Nanobody variants against a DUF402 domain-containing protein

The target was a DUF402 domain-containing protein from Acidobacteriota; the sequence used may be a single domain of it. The binder was a nanobody, which contacts its target mainly through three loops, CDR1, CDR2 and CDR3. Residues are numbered sequentially along each chain as shown.

Target sequence: MTSELHAQATTDVPIIVHARKLDGRLHRRWDARLVEQTGALVVLDGVFVEEVQHPLLGLIARGTLSTEYYWTDRWYSVFRFREPDGRLRNYYCNLNQPARFDGRVLSFIDLDIDVLVAPDFSYRVLDEDDFARHAEEFNYSTELRAQVRRALIELLALIERREFPFNE

Starting nanobody: DVQLVESGGGLVQAGGSLGLSCAASGTISSSNLMGWYRQAPGKQREMVATSEDDGTTHYADSAKGRFTISRDNAKNTVYLQMNSLKPEDTAVYYCNYKRFIYMDLHKDYWGQGTQVTVSS

Computed backbone of the complex, before any changes:
Amino acid sequence: MTSELHAQATTDVPIIVHARKLDGRLHRRWDARLVEQTGALVVLDGVFVEEVQHPLLGLIARGTLSTEYYWTDRWYSVFRFREPDGRLRNYYCNLNQPARFDGRVLSFIDLDIDVLVAPDFSYRVLDEDDFARHAEEFNYSTELRAQVRRALIELLALIERREFPFNE
Amino acid sequence: DVQLVESGGGLVQAGGSLGLSCAASGTISSSNLMGWYRQAPGKQREMVATSEDDGTTHYADSAKGRFTISRDNAKNTVYLQMNSLKPEDTAVYYCNYKRFIYMDLHKDYWGQGTQVTVSS
């Protein structure tokens, strides 16, 4: 019996996710389950419990699976969506400040820019006008704006090279 | 669907106080955000205060120190106590109920609004 190799394995623990804006106000909240926590990486999963019409992703079927990849030291997060049969549907990526995780609540500051990745790994960068508007509203510093652009470049390189988590 | 009924608006003199209340009914989710927004003539609707279902609150700078939001989850009701009112607080105040679904998916519900007028 090799129980020690599973000491860091998933515990199937319920997690609350808080996406906040720079001033701390709650922007979005959802429930997920802990899959893995390794170094700076936190992996959660979830499922769409109802069919929804998403303005960018189209009709998302009930039972669609989501795996959420967060880092406590990277300025992005990656969501992998799979059809209920497990087939890749898309990735949805966010630019955010590094996540904070206390074992029960995972929180991050959303920075507006998203990247939509198709099953053929073509991609589209979204919401740059929202970023510009919120940069004025929340008075984003020059350093914050530069950090977001560096993070976007890093994220796009992972997509183009099919590096983790885009090799899953 | 969710229906929101606001009450408590009216006319009050500067320096006075007024309490607003908003009761939510219909299909109420456990994962939601309630709050108060306001819109003065010729201006865009702005957040005044929000209350998360665990009691966490946020306030606009213009409301901090003068307004207090609270909620009664058993009644699905949110309250806004407004003290030290100023003429610039004159606006239609709207109750908001935001139901969270998943990620960027949510649905907003709005009340009809209640007028608050602060005379000098």

No binding was measured for this page: the structures and the effects of every change are computed predictions, and whether any of these designs really binds is unknown.

In the starting model, the nanobody sat on a face of the target that combined a strongly basic stretch with an aromatic patch. CDR2 covered part of the basic stretch. Binder Glu52 formed a salt bridge with target Arg20 and lay against target Leu26, binder Asp53 formed a salt bridge with target Arg29, and binder His58 hydrogen-bonded to the backbone of target Gly24. CDR3 did the rest. Binder Phe100 lay over target Leu26, Arg28 and Arg29, while binder Tyr102 and Met103 reached the aromatic patch around target Trp30, Phe48, Phe79 and Phe81. Binder Asp104, Leu105 and His106 continued along target Arg28, Val52 and His54. Binder Lys98 was close to target Arg28, a residue of the same charge.

1. The first variant carried D104S, in CDR3. It was predicted to bind far worse, so the starting design remained the best design so far. Binder Asp104 had hydrogen-bonded to target His54 and Tyr92, touched His54, and made a backbone hydrogen bond to target Arg28. Ser104 kept only the backbone bond, and neighbouring binder Met103 lost its contact with target Tyr92. Serine is smaller and carries no charge, which probably left it unable to replace what the aspartate side chain had been doing.

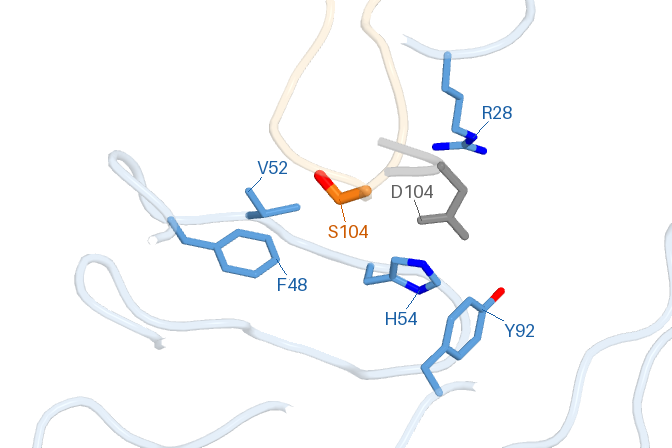
Close-up of D104S with target residues Arg28, Phe48, Val52, His54 and Tyr92; the old side chain is gray, the new one orange and the target's residues blue. Throughout, dashed lines are the polar contacts of just the one model drawn; the discussion ignores those that don't recur across predictions.

2. The next variant was F100R, also in CDR3. Its predicted affinity was far lower, and the starting design was kept. Binder Phe100 had rested on target Leu26, Arg28 and Arg29, an aromatic ring against one nonpolar side chain and two basic ones. The model could not place Arg100 with any confidence, so no new contacts can be described. A likely reason for the drop is charge: a positive side chain was put where the target already presents two arginines.

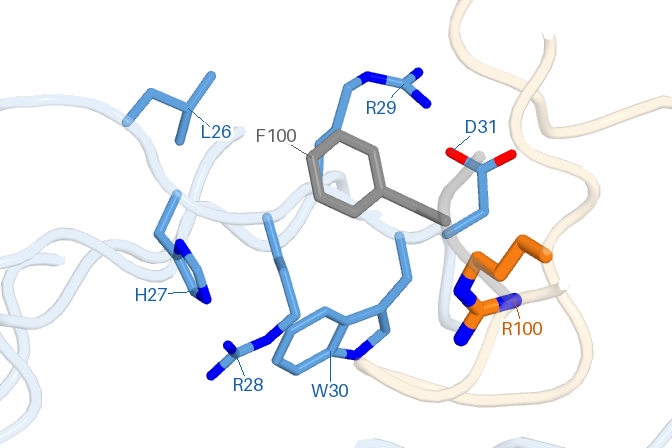
Close-up of F100R with target residues Leu26, His27, Arg28, Arg29, Trp30 and Asp31.

3. Y102R changed the CDR3 tyrosine facing the aromatic patch. The predicted effect was negative, and the best design so far did not change. Binder Tyr102 had packed against target Trp30, Phe48, Ser66 and Phe81 and hydrogen-bonded to target Ser66 and Glu68. Arg102 found partners of its own: a salt bridge with target Glu68, a hydrogen bond to the backbone of target Asp31, and packing on target Trp30, Gly46 and Phe48. It lost the contacts with target Ser66 and Phe81, however. The new charge pairing apparently did not make up for losing an aromatic ring that could also hydrogen-bond.

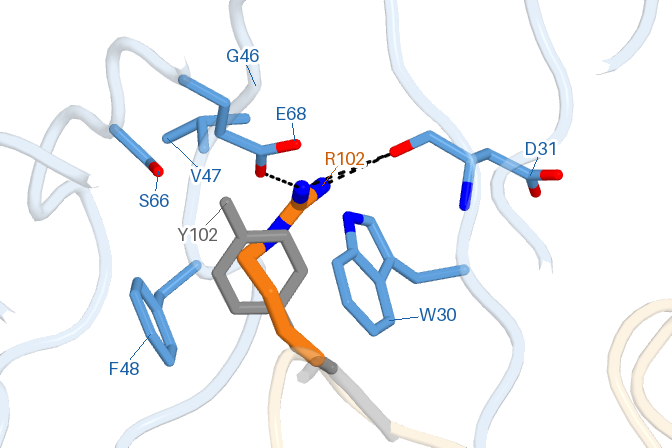
Close-up of Y102R with target residues Trp30, Asp31, Gly46, Val47, Phe48, Ser66 and Glu68.

4. E52L moved the test to CDR2. Predicted affinity fell by a wide margin, and the change was dropped. Binder Glu52 had paired with target Arg20 through a salt bridge while also lying against target Leu26. Leu52 could not be positioned reliably in the model. Leucine might have suited target Leu26, but it has no charge to offer target Arg20, and the loss of that pairing is the most plausible explanation.

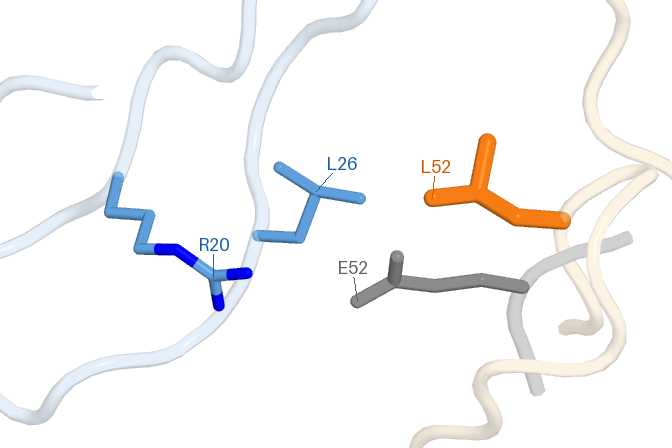
Close-up of E52L with target residues Arg20 and Leu26.

5. Y102N returned to the tyrosine position. This variant was predicted to bind far worse, leaving the starting design in place. Of the tyrosine's contacts, Asn102 retained only packing on target Phe48; the hydrogen bonds to target Ser66 and Glu68 were gone. Elsewhere, binder Ile101 gained contact with target Glu50 and binder Asp104 formed a salt bridge with target Arg28, while binder Met103 lost target Tyr92. Asparagine is polar but small and not aromatic, so it probably could not fill the tyrosine's place.

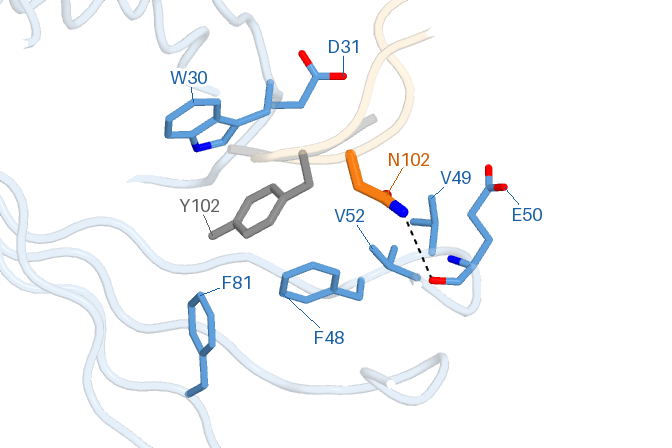
Close-up of Y102N with target residues Trp30, Asp31, Phe48, Val49, Glu50, Val52 and Phe81.

6. L105N replaced a nonpolar CDR3 side chain with a polar one. Predicted affinity rose, and this variant became the best design so far. Binder Leu105 had packed on target Val52 and His54; Asn105 kept Val52 and gave up His54. The gains appeared next door: binder Ile101 now touched target Glu50, Tyr102 touched target Val47 and Met103 touched target Glu68, though Met103 lost target Tyr92. The improvement may have come from this resettling of the loop, since the direct contacts of residue 105 do not explain it.

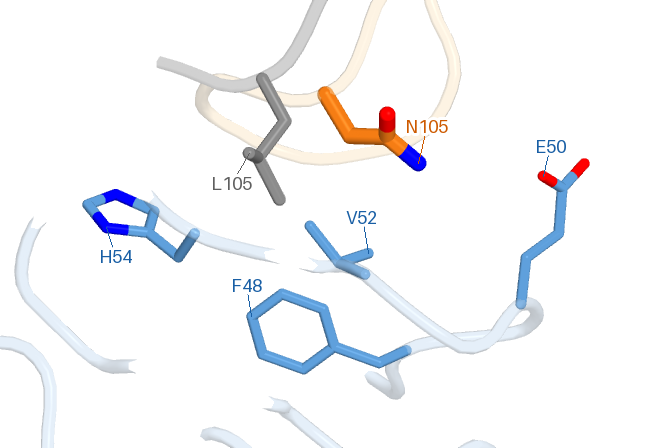
Close-up of L105N with target residues Phe48, Glu50, Val52 and His54.

7. K98R, made on the L105N design, exchanged one basic CDR3 residue for another. It was predicted to bind worse and was not carried forward. Binder Lys98 had been near target Arg28 without a favourable partner. Arg98 hydrogen-bonded to both the backbone and the side chain of target His27, and binder Asp104 gained a salt bridge with target Arg28 and a hydrogen bond to target Tyr92. Against this, binder Tyr102 lost its hydrogen bond to target Ser66. On balance the listed contacts do not account for the decline.

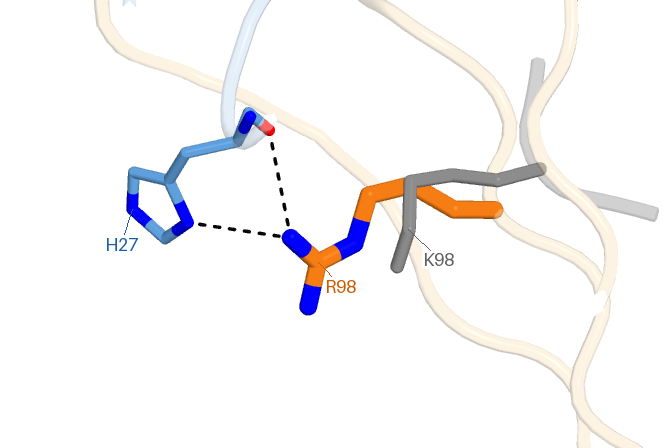
Close-up of K98R with target residue His27.

8. This variant combined S31H in CDR1 with R99Q and M103G in CDR3. Its predicted affinity was far lower, so the L105N design stayed the best so far. His31 kept the hydrogen bond that binder Ser31 had made to target Arg29, and added packing there and contacts with target Asp31. Residue 99 had no steady target contact before or after. Binder Met103 had packed on target Trp30, Glu68, Phe79 and Phe81, whereas Gly103 hardly reached Trp30. Binder Lys107 gained a salt bridge with target Glu50. The lost packing at 103 fits the result, but this variant alone could not assign the blame.

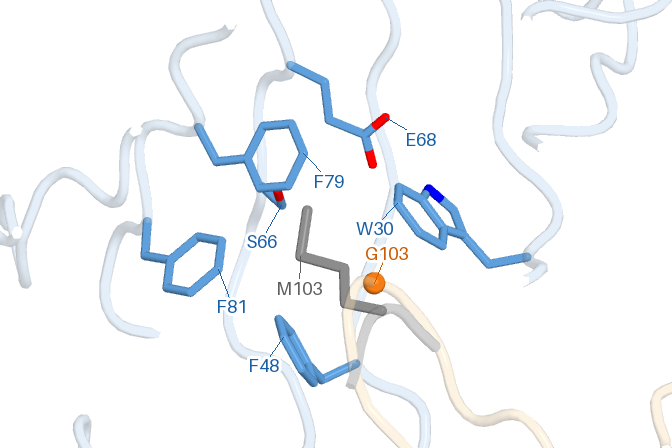
Close-up of M103G with target residues Trp30, Phe48, Ser66, Glu68, Phe79 and Phe81.

9. M103G was then made alone on the L105N design. The predicted effect was again negative, though described as plain rather than large, and the best design so far was unchanged. Gly103 once more left most of the aromatic patch uncovered. Several nearby changes looked favourable: binder His58 touched target Gly24, binder Asp104 made a backbone hydrogen bond and a salt bridge to target Arg28, and binder Lys98 was no longer crowding that arginine. Glycine has no side chain with which to cover target Phe79 and Phe81, which probably outweighed those gains.

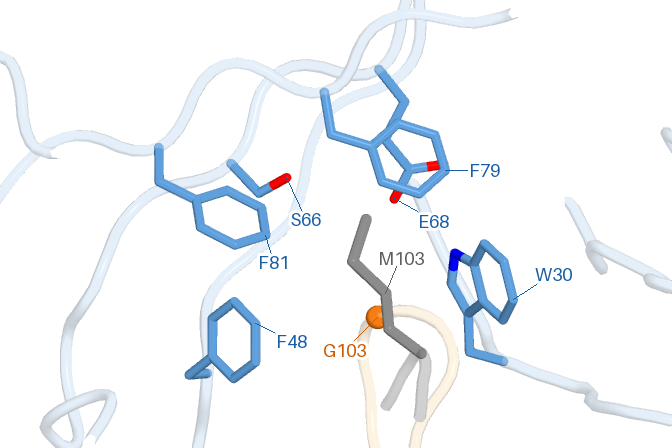
Close-up of M103G, made alone, with target residues Trp30, Phe48, Ser66, Glu68, Phe79 and Phe81.

10. Y102F took away only the hydroxyl group of the tyrosine. The variant was predicted to bind far worse, and the change was not kept. Phe102 packed on the same target residues as Tyr102 had, namely Trp30, Gly46, Val47, Phe48 and Ser66, but the hydrogen bonds to target Ser66 and Glu68 disappeared. Binder Lys98 also moved away from target Arg28. With the packing preserved, the lost hydrogen bonds are the likeliest cause.

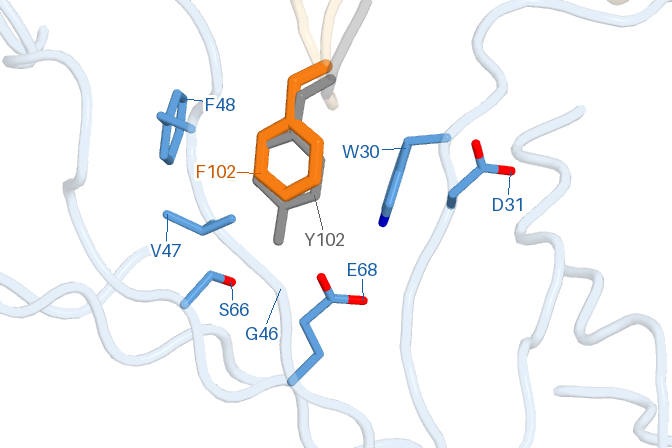
Close-up of Y102F with target residues Trp30, Asp31, Gly46, Val47, Phe48, Ser66 and Glu68.

11. Three changes came together here: S30K and S31H in CDR1, and K98R in CDR3. Predicted affinity dropped sharply, and the L105N design was retained. Lys30 made no steady contact with the target, as was true of Ser30. His31 packed on target Arg29 and hydrogen-bonded to target Asp31, but no longer to Arg29. Arg98 remained close to target Arg28 with the same charge, while binder Asp104 gained a salt bridge with that arginine and a hydrogen bond to target Tyr92. Extra positive charge beside a basic surface may have contributed, but the three effects cannot be separated.

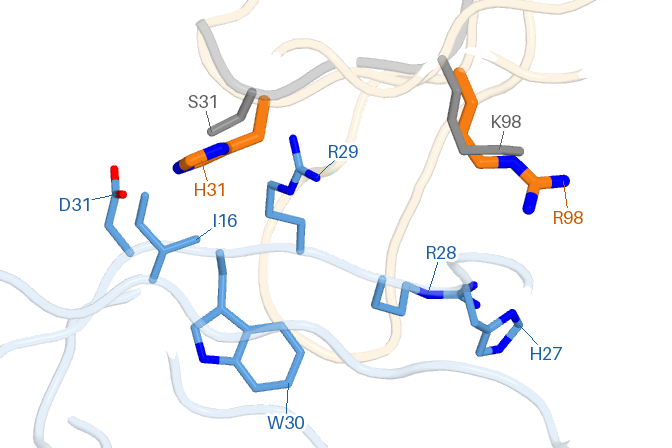
Close-up of S31H and K98R with target residues Ile16, His27, Arg28, Arg29, Trp30 and Asp31.

12. T56S and H58S in CDR2 were joined with Y102N in CDR3. This variant, too, had a far lower predicted affinity, and the best design so far stood. Residue 56 made no steady contact in either form. Binder His58 had packed on target Asp23 and Arg25 and hydrogen-bonded to Asp23; Ser58 kept only the packing on Arg25. Asn102 packed on target Phe48 and hydrogen-bonded to the backbones of target Val49 and Glu50, but lost the tyrosine's other contacts. Y102N had been strongly unfavourable by itself on the starting design, so it may account for much of the fall; the share due to the CDR2 changes is unknown.

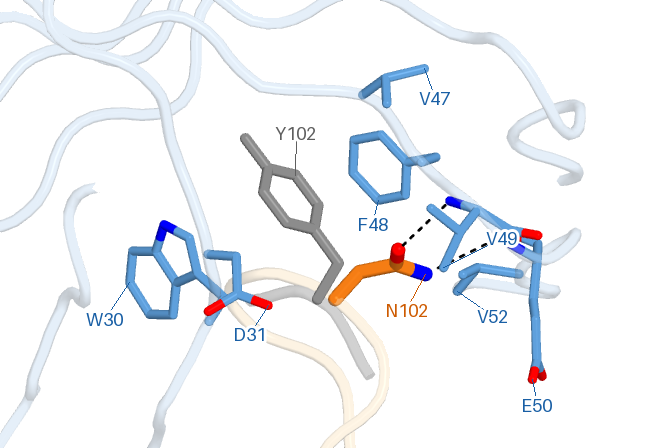
Close-up of Y102N with target residues Trp30, Asp31, Val47, Phe48, Val49, Glu50 and Val52.

13. S31H and R99Q appeared again, this time with M103L. The variant was predicted to bind better than the L105N design and replaced it as the best design so far. His31 hydrogen-bonded to and packed on target Arg29 and Asp31, and binder Ser30 gained a backbone hydrogen bond to Arg29. Gln99 had no steady contact. Leu103 packed on target Trp30, Phe48, Phe79 and Phe81, exchanging the methionine's contact with target Glu68 for one with Phe48. A nonpolar side chain among aromatic ones is a sensible match, although the gain belongs to the three changes jointly.

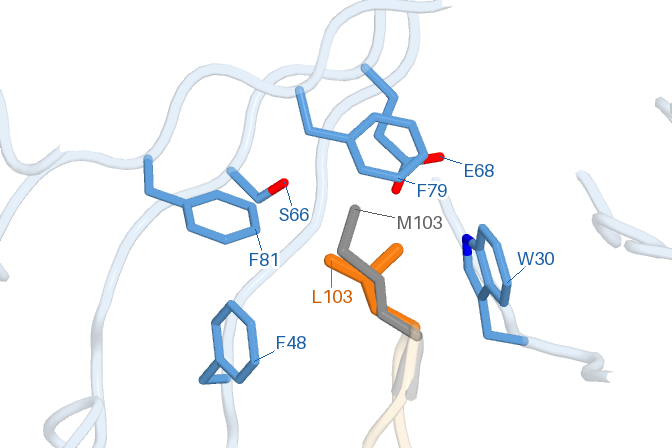
Close-up of M103L with target residues Trp30, Phe48, Ser66, Glu68, Phe79 and Phe81.

14. On this new design, S30Q in CDR1 was combined with N105I and H106N in CDR3. Predicted affinity was far lower, and none of the three was kept. Gln30 lost the backbone hydrogen bond to target Arg29 and only grazed target Asp31. Binder Asn105 had hydrogen-bonded to target Glu50 and packed on target Val52; Ile105 packed on Val52 and His54 but, being nonpolar, could not keep the bond to Glu50. Binder His106 had hydrogen-bonded to and packed on target Arg28, and Asn106 scarcely touched it. Losses at all three positions fit the result, without showing which mattered most.

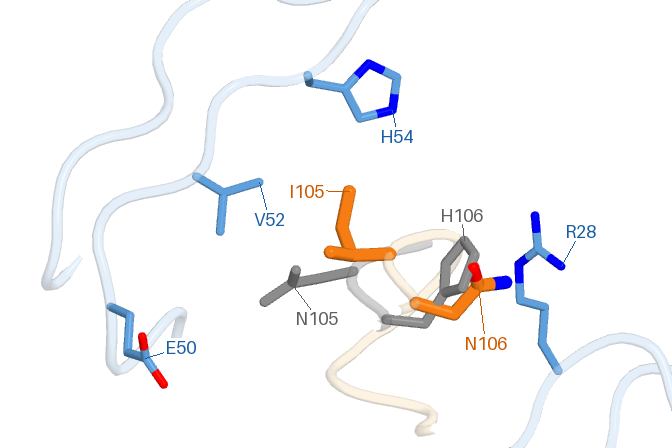
Close-up of N105I and H106N with target residues Arg28, Glu50, Val52 and His54.

15. H31N tested the CDR1 histidine on its own. Predicted affinity was about the same, so the change was not adopted. Asn31 preserved the hydrogen bonds to target Arg29 and Asp31 but not the histidine's packing on them, and binder Ser30 lost its backbone hydrogen bond to Arg29. The side-chain hydrogen bonds, common to both residues, may be what counts most here.

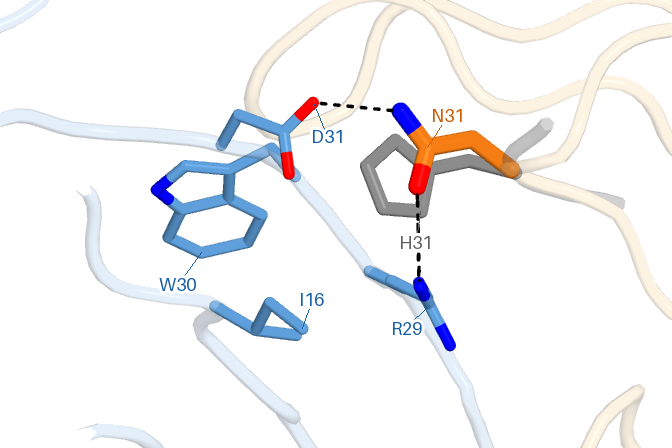
Close-up of H31N with target residues Ile16, Arg29, Trp30 and Asp31.

The best design overall was therefore the one from variant 13, which carried S31H, R99Q, M103L and L105N relative to the start. It was predicted to bind far better than the starting design, and its modelled interface was confident.

Final nanobody: DVQLVESGGGLVQAGGSLGLSCAASGTISSHNLMGWYRQAPGKQREMVATSEDDGTTHYADSAKGRFTISRDNAKNTVYLQMNSLKPEDTAVYYCNYKQFIYLDNHKDYWGQGTQVTVSS

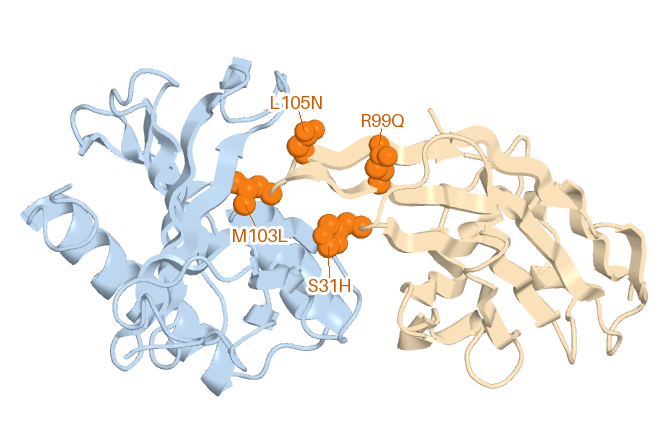
The whole final complex, with the target in pale blue, the binder in pale orange and the side chains that differ from the start as orange spheres.

What this target wants from a binder, as far as the predictions go, is acidic and aromatic groups over its basic stretch and a well-filled aromatic patch beside it. Position 102 carried much of the interface: the predictions favor tyrosine, which both packs on target Trp30 and Phe48 and hydrogen-bonds to target Ser66 and Glu68. Phenylalanine, asparagine and arginine each lost part of that combination. Position 103 calls for a sizeable nonpolar side chain against target Trp30, Phe79 and Phe81. Glycine is best avoided there, while leucine's advantage over methionine was never isolated.

Facing the basic stretch, the predictions favor glutamate at 52, opposite target Arg20, and aspartate at 104, near target Arg28. Neither leucine at 52 nor serine at 104 was an adequate substitute. Phenylalanine suited position 100, where arginine did not. Arginine at 98 was also unfavourable compared with lysine, for reasons the contacts leave open. Asparagine was preferred to leucine at 105, and the setback with isoleucine there points the same way, though other changes accompanied it. At 31, histidine and asparagine looked interchangeable, both hydrogen-bonding to target Arg29 and Asp31. Binder His58 and His106 made useful-looking contacts, but they were changed only in combination, and Asp53, paired with target Arg29, was never varied; keeping all three is the cautious choice.